The starting design is a nanobody of 114 residues directed at Replication factor A protein 3 from Glomeraceae. All structures and effects described here are predicted, and no measured binding data enter into them.

Target sequence: MNNKTEPSSPRINFSLLSKYRGQTVRCIGRVLNTTKTDATLETCDRGQVTVHLEPDTTLMPFSNVEVVGRVTTELGIKVYVTYDINDDFDFDFYNSLVKLSQNYPNLFS

Starting nanobody: DVQLQESGGGLVQAGGSLRLSCAASGSLLSYKYTGWWRQAPGKEREFVARIKSDGTAVLADSVKGRFTISIDSAENTLALQMNRLKPEDTAVYYCFARNGKQYWGQGTQVTVSS

Modelled complex:
Amino acid sequence: MNNKTEPSSPRINFSLLSKYRGQTVRCIGRVLNTTKTDATLETCDRGQVTVHLEPDTTLMPFSNVEVVGRVTTELGIKVYVTYDINDDFDFDFYNSLVKLSQNYPNLFS
Amino acid sequence: DVQLQESGGGLVQAGGSLRLSCAASGSLLSYKYTGWWRQAPGKEREFVARIKSDGTAVLADSVKGRFTISIDSAENTLALQMNRLKPEDTAVYYCFARNGKQYWGQGTQVTVSS
């Protein structure tokens, strides 16, 4: 587990992208499509985010994934790392937690 | 690491069928996803199909209704049945297995003549 003194990457949904422009974030979504350099994720609030992939990163279409990356000026995400997420992941519940984290950061830090 | 070996590629006339197989050095069922990607000359690699260890399959729209993916757990092989082949299906087909990290086979050439 990483040292708590380093900045943690906030967990965001589509509507929060502009707030975190230039920052490293965590975003969970369902992969809709991929190219060799990009993918489209459907977020927990039903937005679509373009993610920009490193050459050795492969996302599985129609699977759930967490990406960690930097929000670009065009409101995509330049991905540093990905994690596979369970198929039974509750996106609606997660979206509620994302919203709460914005109002109660001490409970989600 | 798992070693993956494809077989069953070749030349076939449009409308024909081919069955690709992928043998693995370790249990395919230990991987969350197994499946196939393809790459035509001068194009990006393209997702074809994947199957989960529980048998749940997803196929790309371009091959739905023509291709079927399956695992034979007794033989520890992954198969792609390709029916009603079209010239645009011409590509090198790669087997993959994924459980966090993704492993690829060497590829097998499929050529569909008009």

Numbering runs sequentially along each chain, without an antibody scheme. The nanobody sits over a target loop containing T58, M60 and P61, using both its complementarity-determining regions (CDRs) and its framework. Its Y33, R50 and F96 gather around target M60, while its W37 and F47 rest against target P61. Its R98 and K52 form salt bridges with target D84 and D87, respectively. This design is the initial baseline, the best so far, against which a trial is judged.

The first trial, Q102A, shortens a CDR3 glutamine that lies against target T58. Put simply, the mutation is predicted to make the binder stick less tightly. The variant has no reliable pose, which suggests that alanine is too short to support this contact.

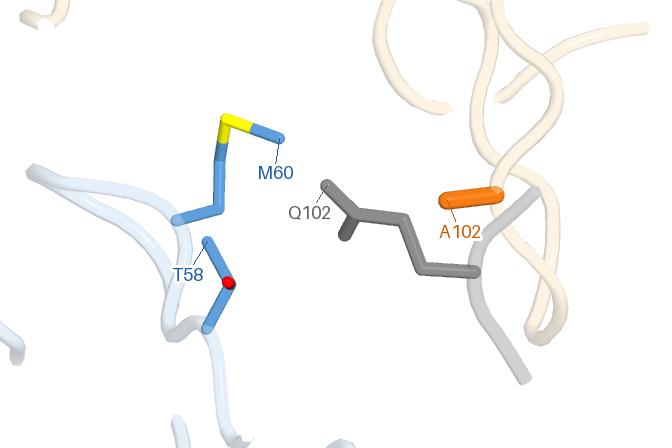
Q102A near target T58 and M60, with the old side chain in gray, the new one in orange and target residues in blue. In every panel, a dashed line is a polar contact in that particular model; the text counts only contacts that most of the models share.

K32I replaces a CDR1 lysine that hydrogen-bonds to the backbone of target I85. In this variant, the modelled interaction is essentially preserved. Isoleucine only grazes target D84, so the lost bond probably contributes little. The baseline keeps its lysine.

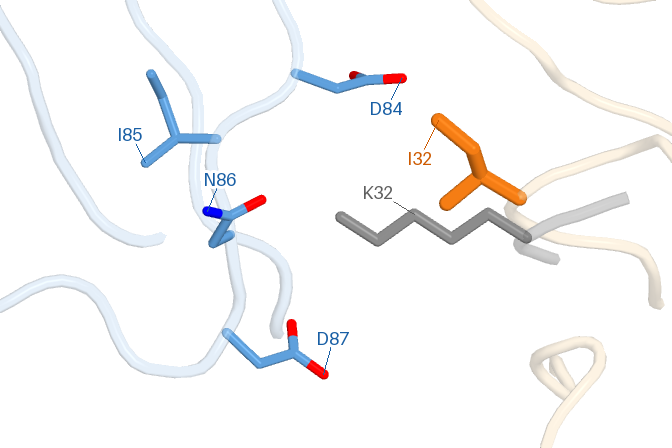
K32I beside target D84, I85, N86 and D87.

R50Y exchanges a CDR2 arginine, which rests on target M60, for tyrosine. The model expects binding to rise. Y50 keeps that contact and adds a hydrogen bond to the backbone of target P61, although binder F47 loses touch with target F62. An aromatic ring suits methionine, and the added bond plausibly fixes it in place. R50Y enters the baseline.

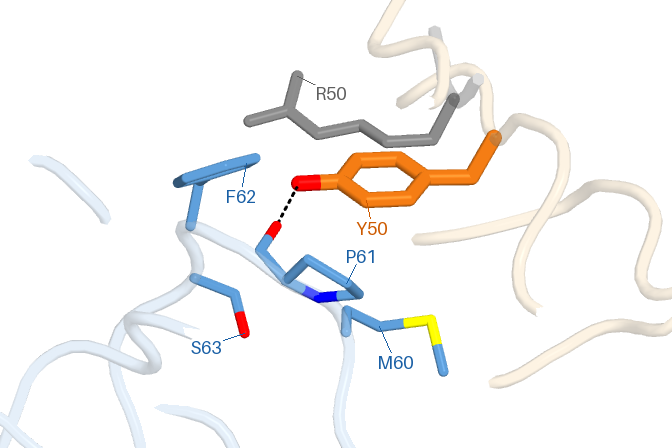
R50Y with target M60, P61, F62 and S63.

S53N alters a CDR2 serine that has no lasting contact with the target. The predicted verdict on binding is neutral. Asparagine finds no steady partner either, which probably explains the indifference, and the serine stays.

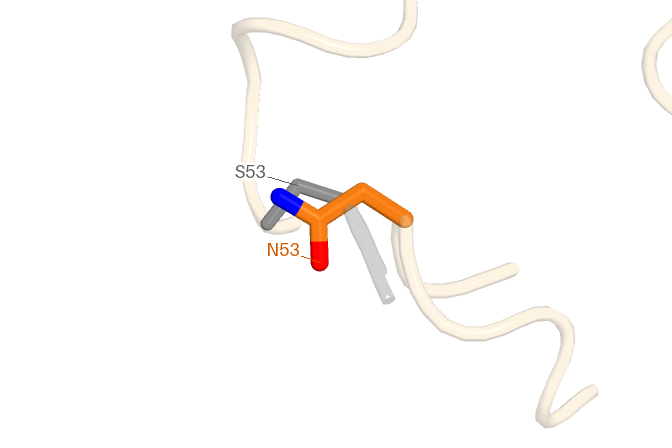
S53N, with no target residue near enough to draw.

The next trial combines Y33L and R98L. In CDR1, Y33 lies against target M60 and S63. In CDR3, R98 touches M60, hydrogen-bonds to the T58 backbone and pairs with D84. Together, the mutations are predicted to make the binder stick far less tightly, and no dependable pose emerges. Leucine offers neither a broad ring nor polar bonds, but the loss cannot be apportioned between the two positions.

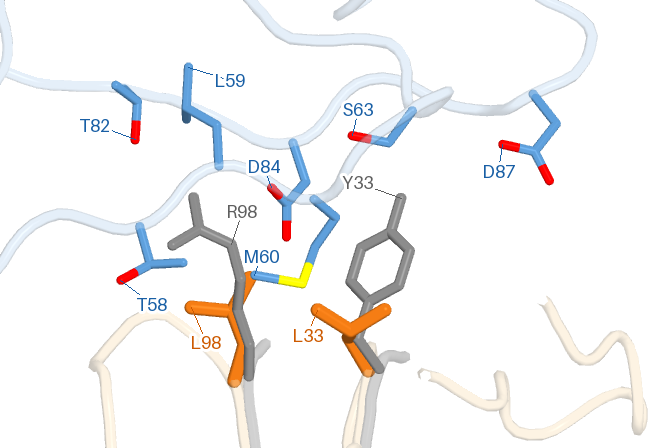
Y33L and R98L laid onto the earlier pose, near target T58, M60, S63 and D84.

Y50F removes the hydroxyl from the tyrosine that covers target M60 and bonds to the P61 backbone. The modelled interaction is greatly weakened, and the variant cannot be placed with confidence. Since only the hydroxyl differs, its hydrogen bond appears central to the value of Y50.

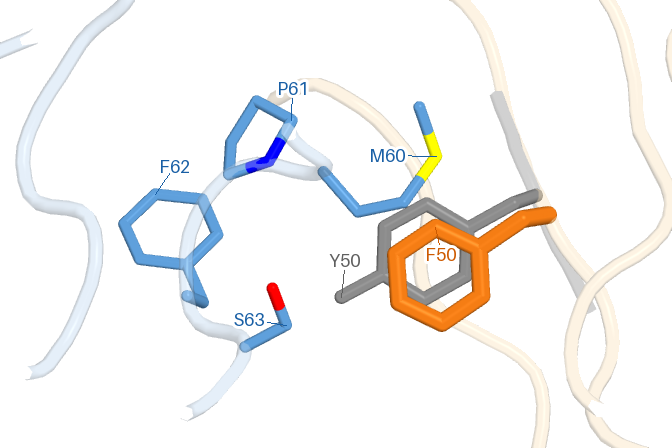
Y50F alongside target M60, P61, F62 and S63.

Y50H tries a smaller, polar ring in place of the same contacts with target M60 and P61. The model expects binding to fall, and the pose is again uncertain. Histidine can form hydrogen bonds, but it may be too short to reach the backbone as tyrosine does. The baseline retains Y50.

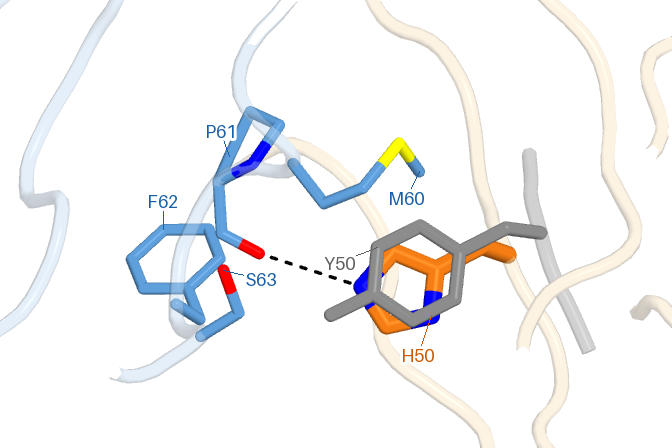
Y50H next to target M60, P61, F62 and S63.

Y33H makes the same substitution at the CDR1 tyrosine lying against target M60 and S63. The computed verdict is unfavorable. With no trustworthy pose to inspect, one can only infer that the smaller, more polar ring covers the methionine less well.

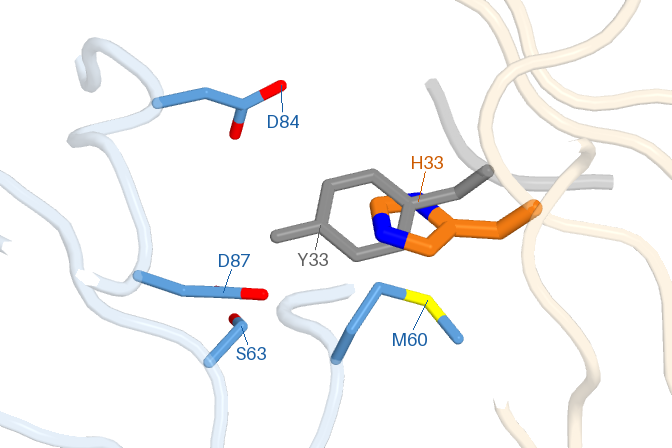
Y33H with target M60, S63, D84 and D87.

R98K keeps the positive charge of the arginine that engages target T58, M60 and D84. The mutation is predicted to make the binder stick more tightly. Lysine holds the bond to the T58 backbone, though the other two contacts are absent from this model. Meanwhile, binder W37 gains contact with target M60, and binder F96 with target T58. The slimmer side chain may let these aromatic neighbors settle closer. R98K joins R50Y in the baseline.

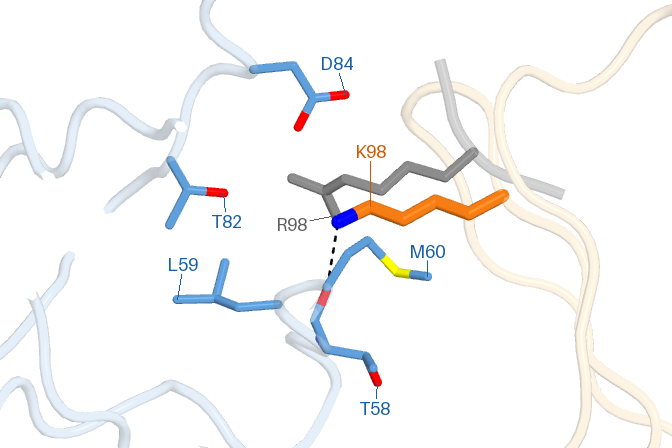
R98K among target T58, L59, M60 and D84.

Y50R is now paired with S53N. At this stage Y50 rests on target M60 and P61 and bonds to the P61 backbone, while S53 has no steady partner. The modelled interaction is sharply weakened, leaving no convincing pose. Because S53N was neutral on an earlier baseline, losing the tyrosine is the likelier cause.

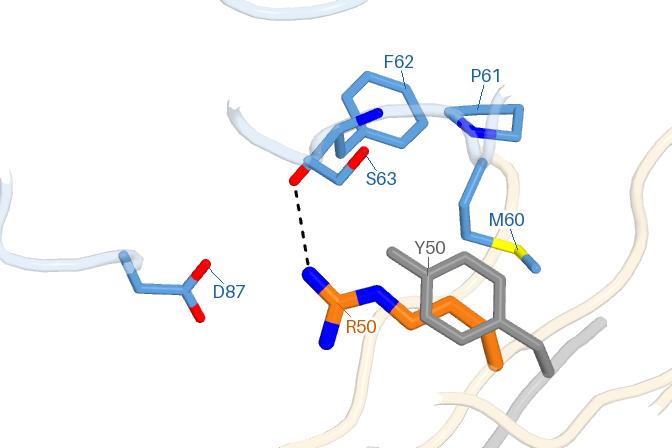
Y50R near target M60, P61, F62 and S63.

Y33D puts a short acid in place of the ring that touches target M60. The model expects binding to fall. Aspartate still reaches M60, but it offers little nonpolar surface, and its charge may sit poorly near target D84.

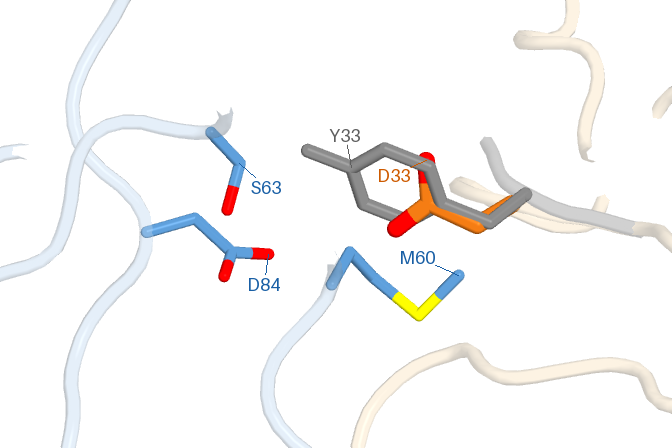
Y33D beside target M60, S63 and D84.

Y33N replaces the same contact with target M60 using an uncharged side chain of similar size to aspartate. The predicted verdict is unfavorable. Asparagine touches M60, but binder W37 no longer does. Charge alone therefore seems not to explain the results at position 33, since every replacement tried lacks tyrosine's large ring. Y33 stays.

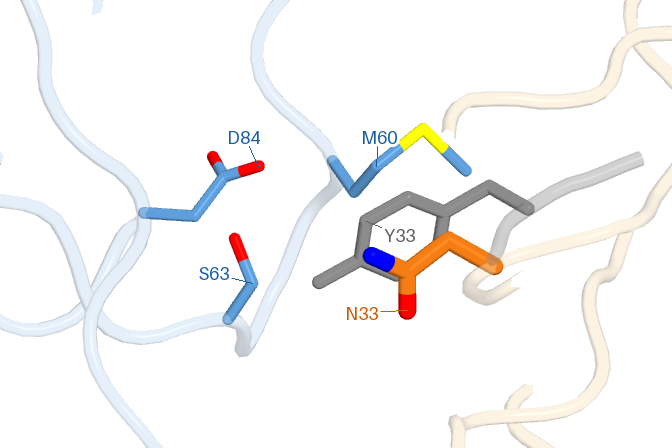
Y33N beside target M60, S63 and D84.

D54N neutralizes a CDR2 aspartate that makes no regular contact with the target. The binder is predicted to stick about as well as before. Asparagine also remains unengaged, suggesting that charge matters little on so short a side chain here. The baseline is unchanged.

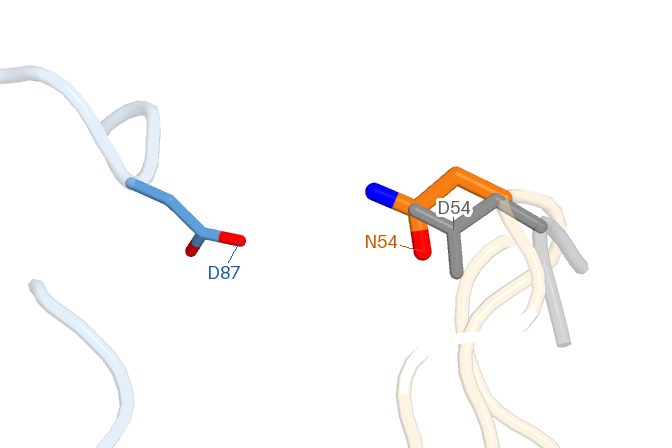
D54N in the vicinity of target D87.

Another trial joins Y50R to V58T, altering both the tyrosine that engages target M60 and P61 and a CDR2 valine that leans on target F62. The modelled interaction is much weaker, with no reliable pose. This fits the earlier losses on replacing Y50, although the threonine may contribute too.

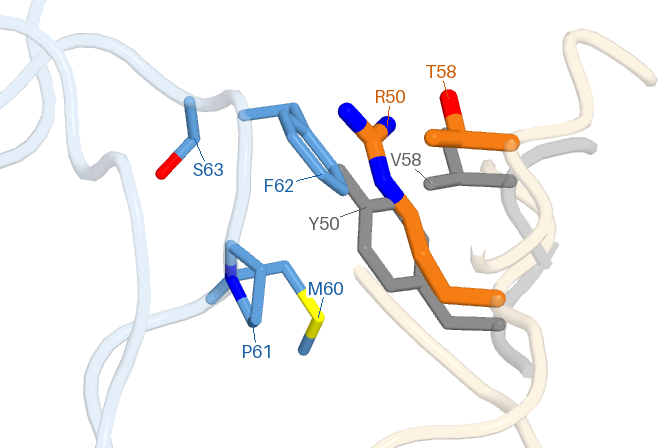
Y50R and V58T with target M60, P61, F62 and S63.

K98Y and Q102L change CDR3 at two points. K98 bonds to the backbone of target T58. Q102 now lies against T58 and hydrogen-bonds to its side chain and to the backbones of D56 and T58. The model expects binding to fall steeply and cannot settle on a pose. Disruption of this polar network is a likely cause, though neither mutation is tested alone.

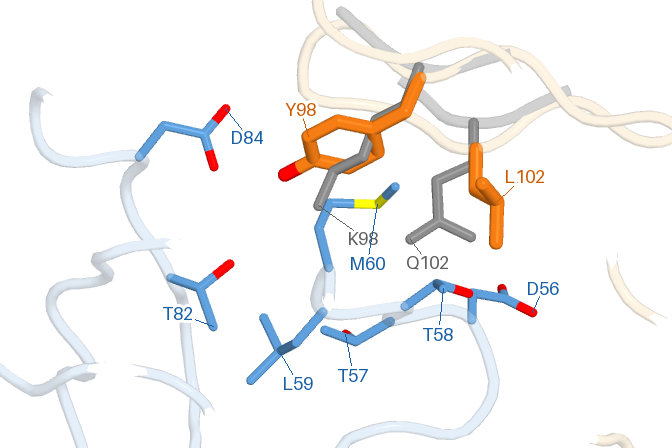
K98Y and Q102L laid onto the earlier pose, near target D56, T58, M60 and D84.

K52S and D54E come together in CDR2, where K52 forms a salt bridge with target D87 and D54 has no steady contact. The computed verdict is favorable. S52 hydrogen-bonds to D87, as does binder T56, while E54 lies against target N86 and D87 and bonds to the D87 backbone. Binder K32 and Y33 gain contact with target D84, whereas binder E44 loses its bond to the target K36 backbone and binder V58 eases off target F62.

The new hydrogen bonds apparently outweigh both the lost salt bridge and the proximity of E54 to the like charges of target D87 and D88. Neither mutation can be credited separately, and both enter the baseline.

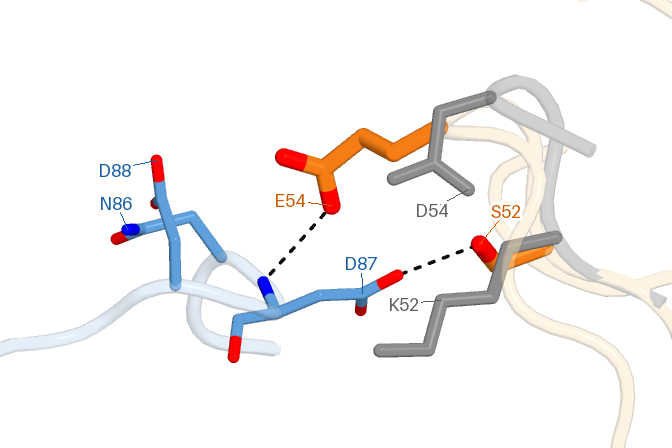
K52S and D54E near target N86, D87 and D88, with the old binder laid onto the new pose.

V58T, on its own, adds polarity to a valine that now only brushes target P61 and F62. The mutation is predicted to make the binder stick less tightly. Threonine brushes the same residues, so the contacts do not explain the loss, and the valine stays.

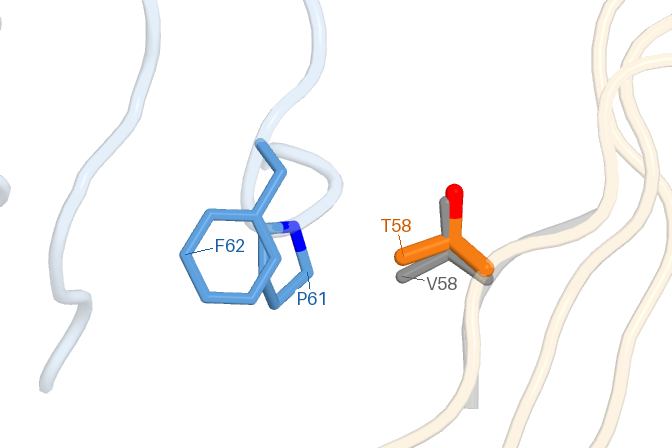
V58T next to target P61 and F62.

The best design overall carries R50Y, K52S, D54E and R98K. It is predicted to bind far better than the starting nanobody, with moderate confidence in the modelled interface. In this model, binder K98 does form a salt bridge with target D84, and binder K32 forms one with target D87.

Final nanobody: DVQLQESGGGLVQAGGSLRLSCAASGSLLSYKYTGWWRQAPGKEREFVAYISSEGTAVLADSVKGRFTISIDSAENTLALQMNRLKPEDTAVYYCFAKNGKQYWGQGTQVTVSS

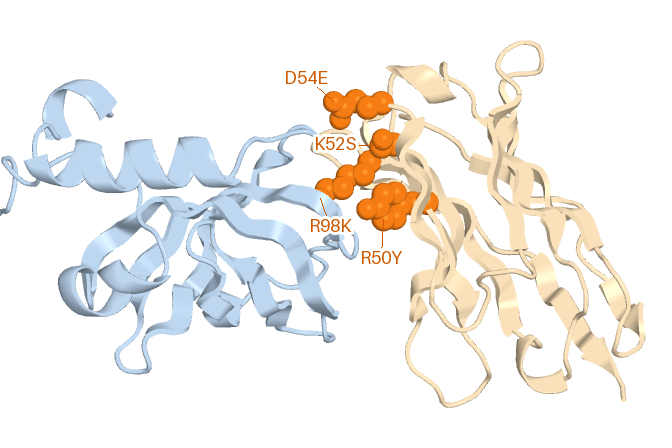
The final complex, with the target in pale blue, the binder in pale orange and side chains that differ from the start as orange spheres.

For this target, the predictions favor aromatic cover over the loop from T58 to P61, secured by hydrogen bonds to its backbone. On the binder, that means tyrosine at 50 for its ring and hydroxyl, and tyrosine at 33 against target M60, with W37, F47 and F96 alongside. Around target T58, they favor lysine at binder position 98 and glutamine at 102. At target D87, they favor the combination of binder S52 and E54, supported by T56.

The substitutions tried at binder position 32, at 53 and, for asparagine, at 54 make little predicted difference. The changes to avoid are replacing either tyrosine, shortening Q102 to alanine, exchanging K98 and Q102 together for more hydrophobic residues, and placing threonine at 58.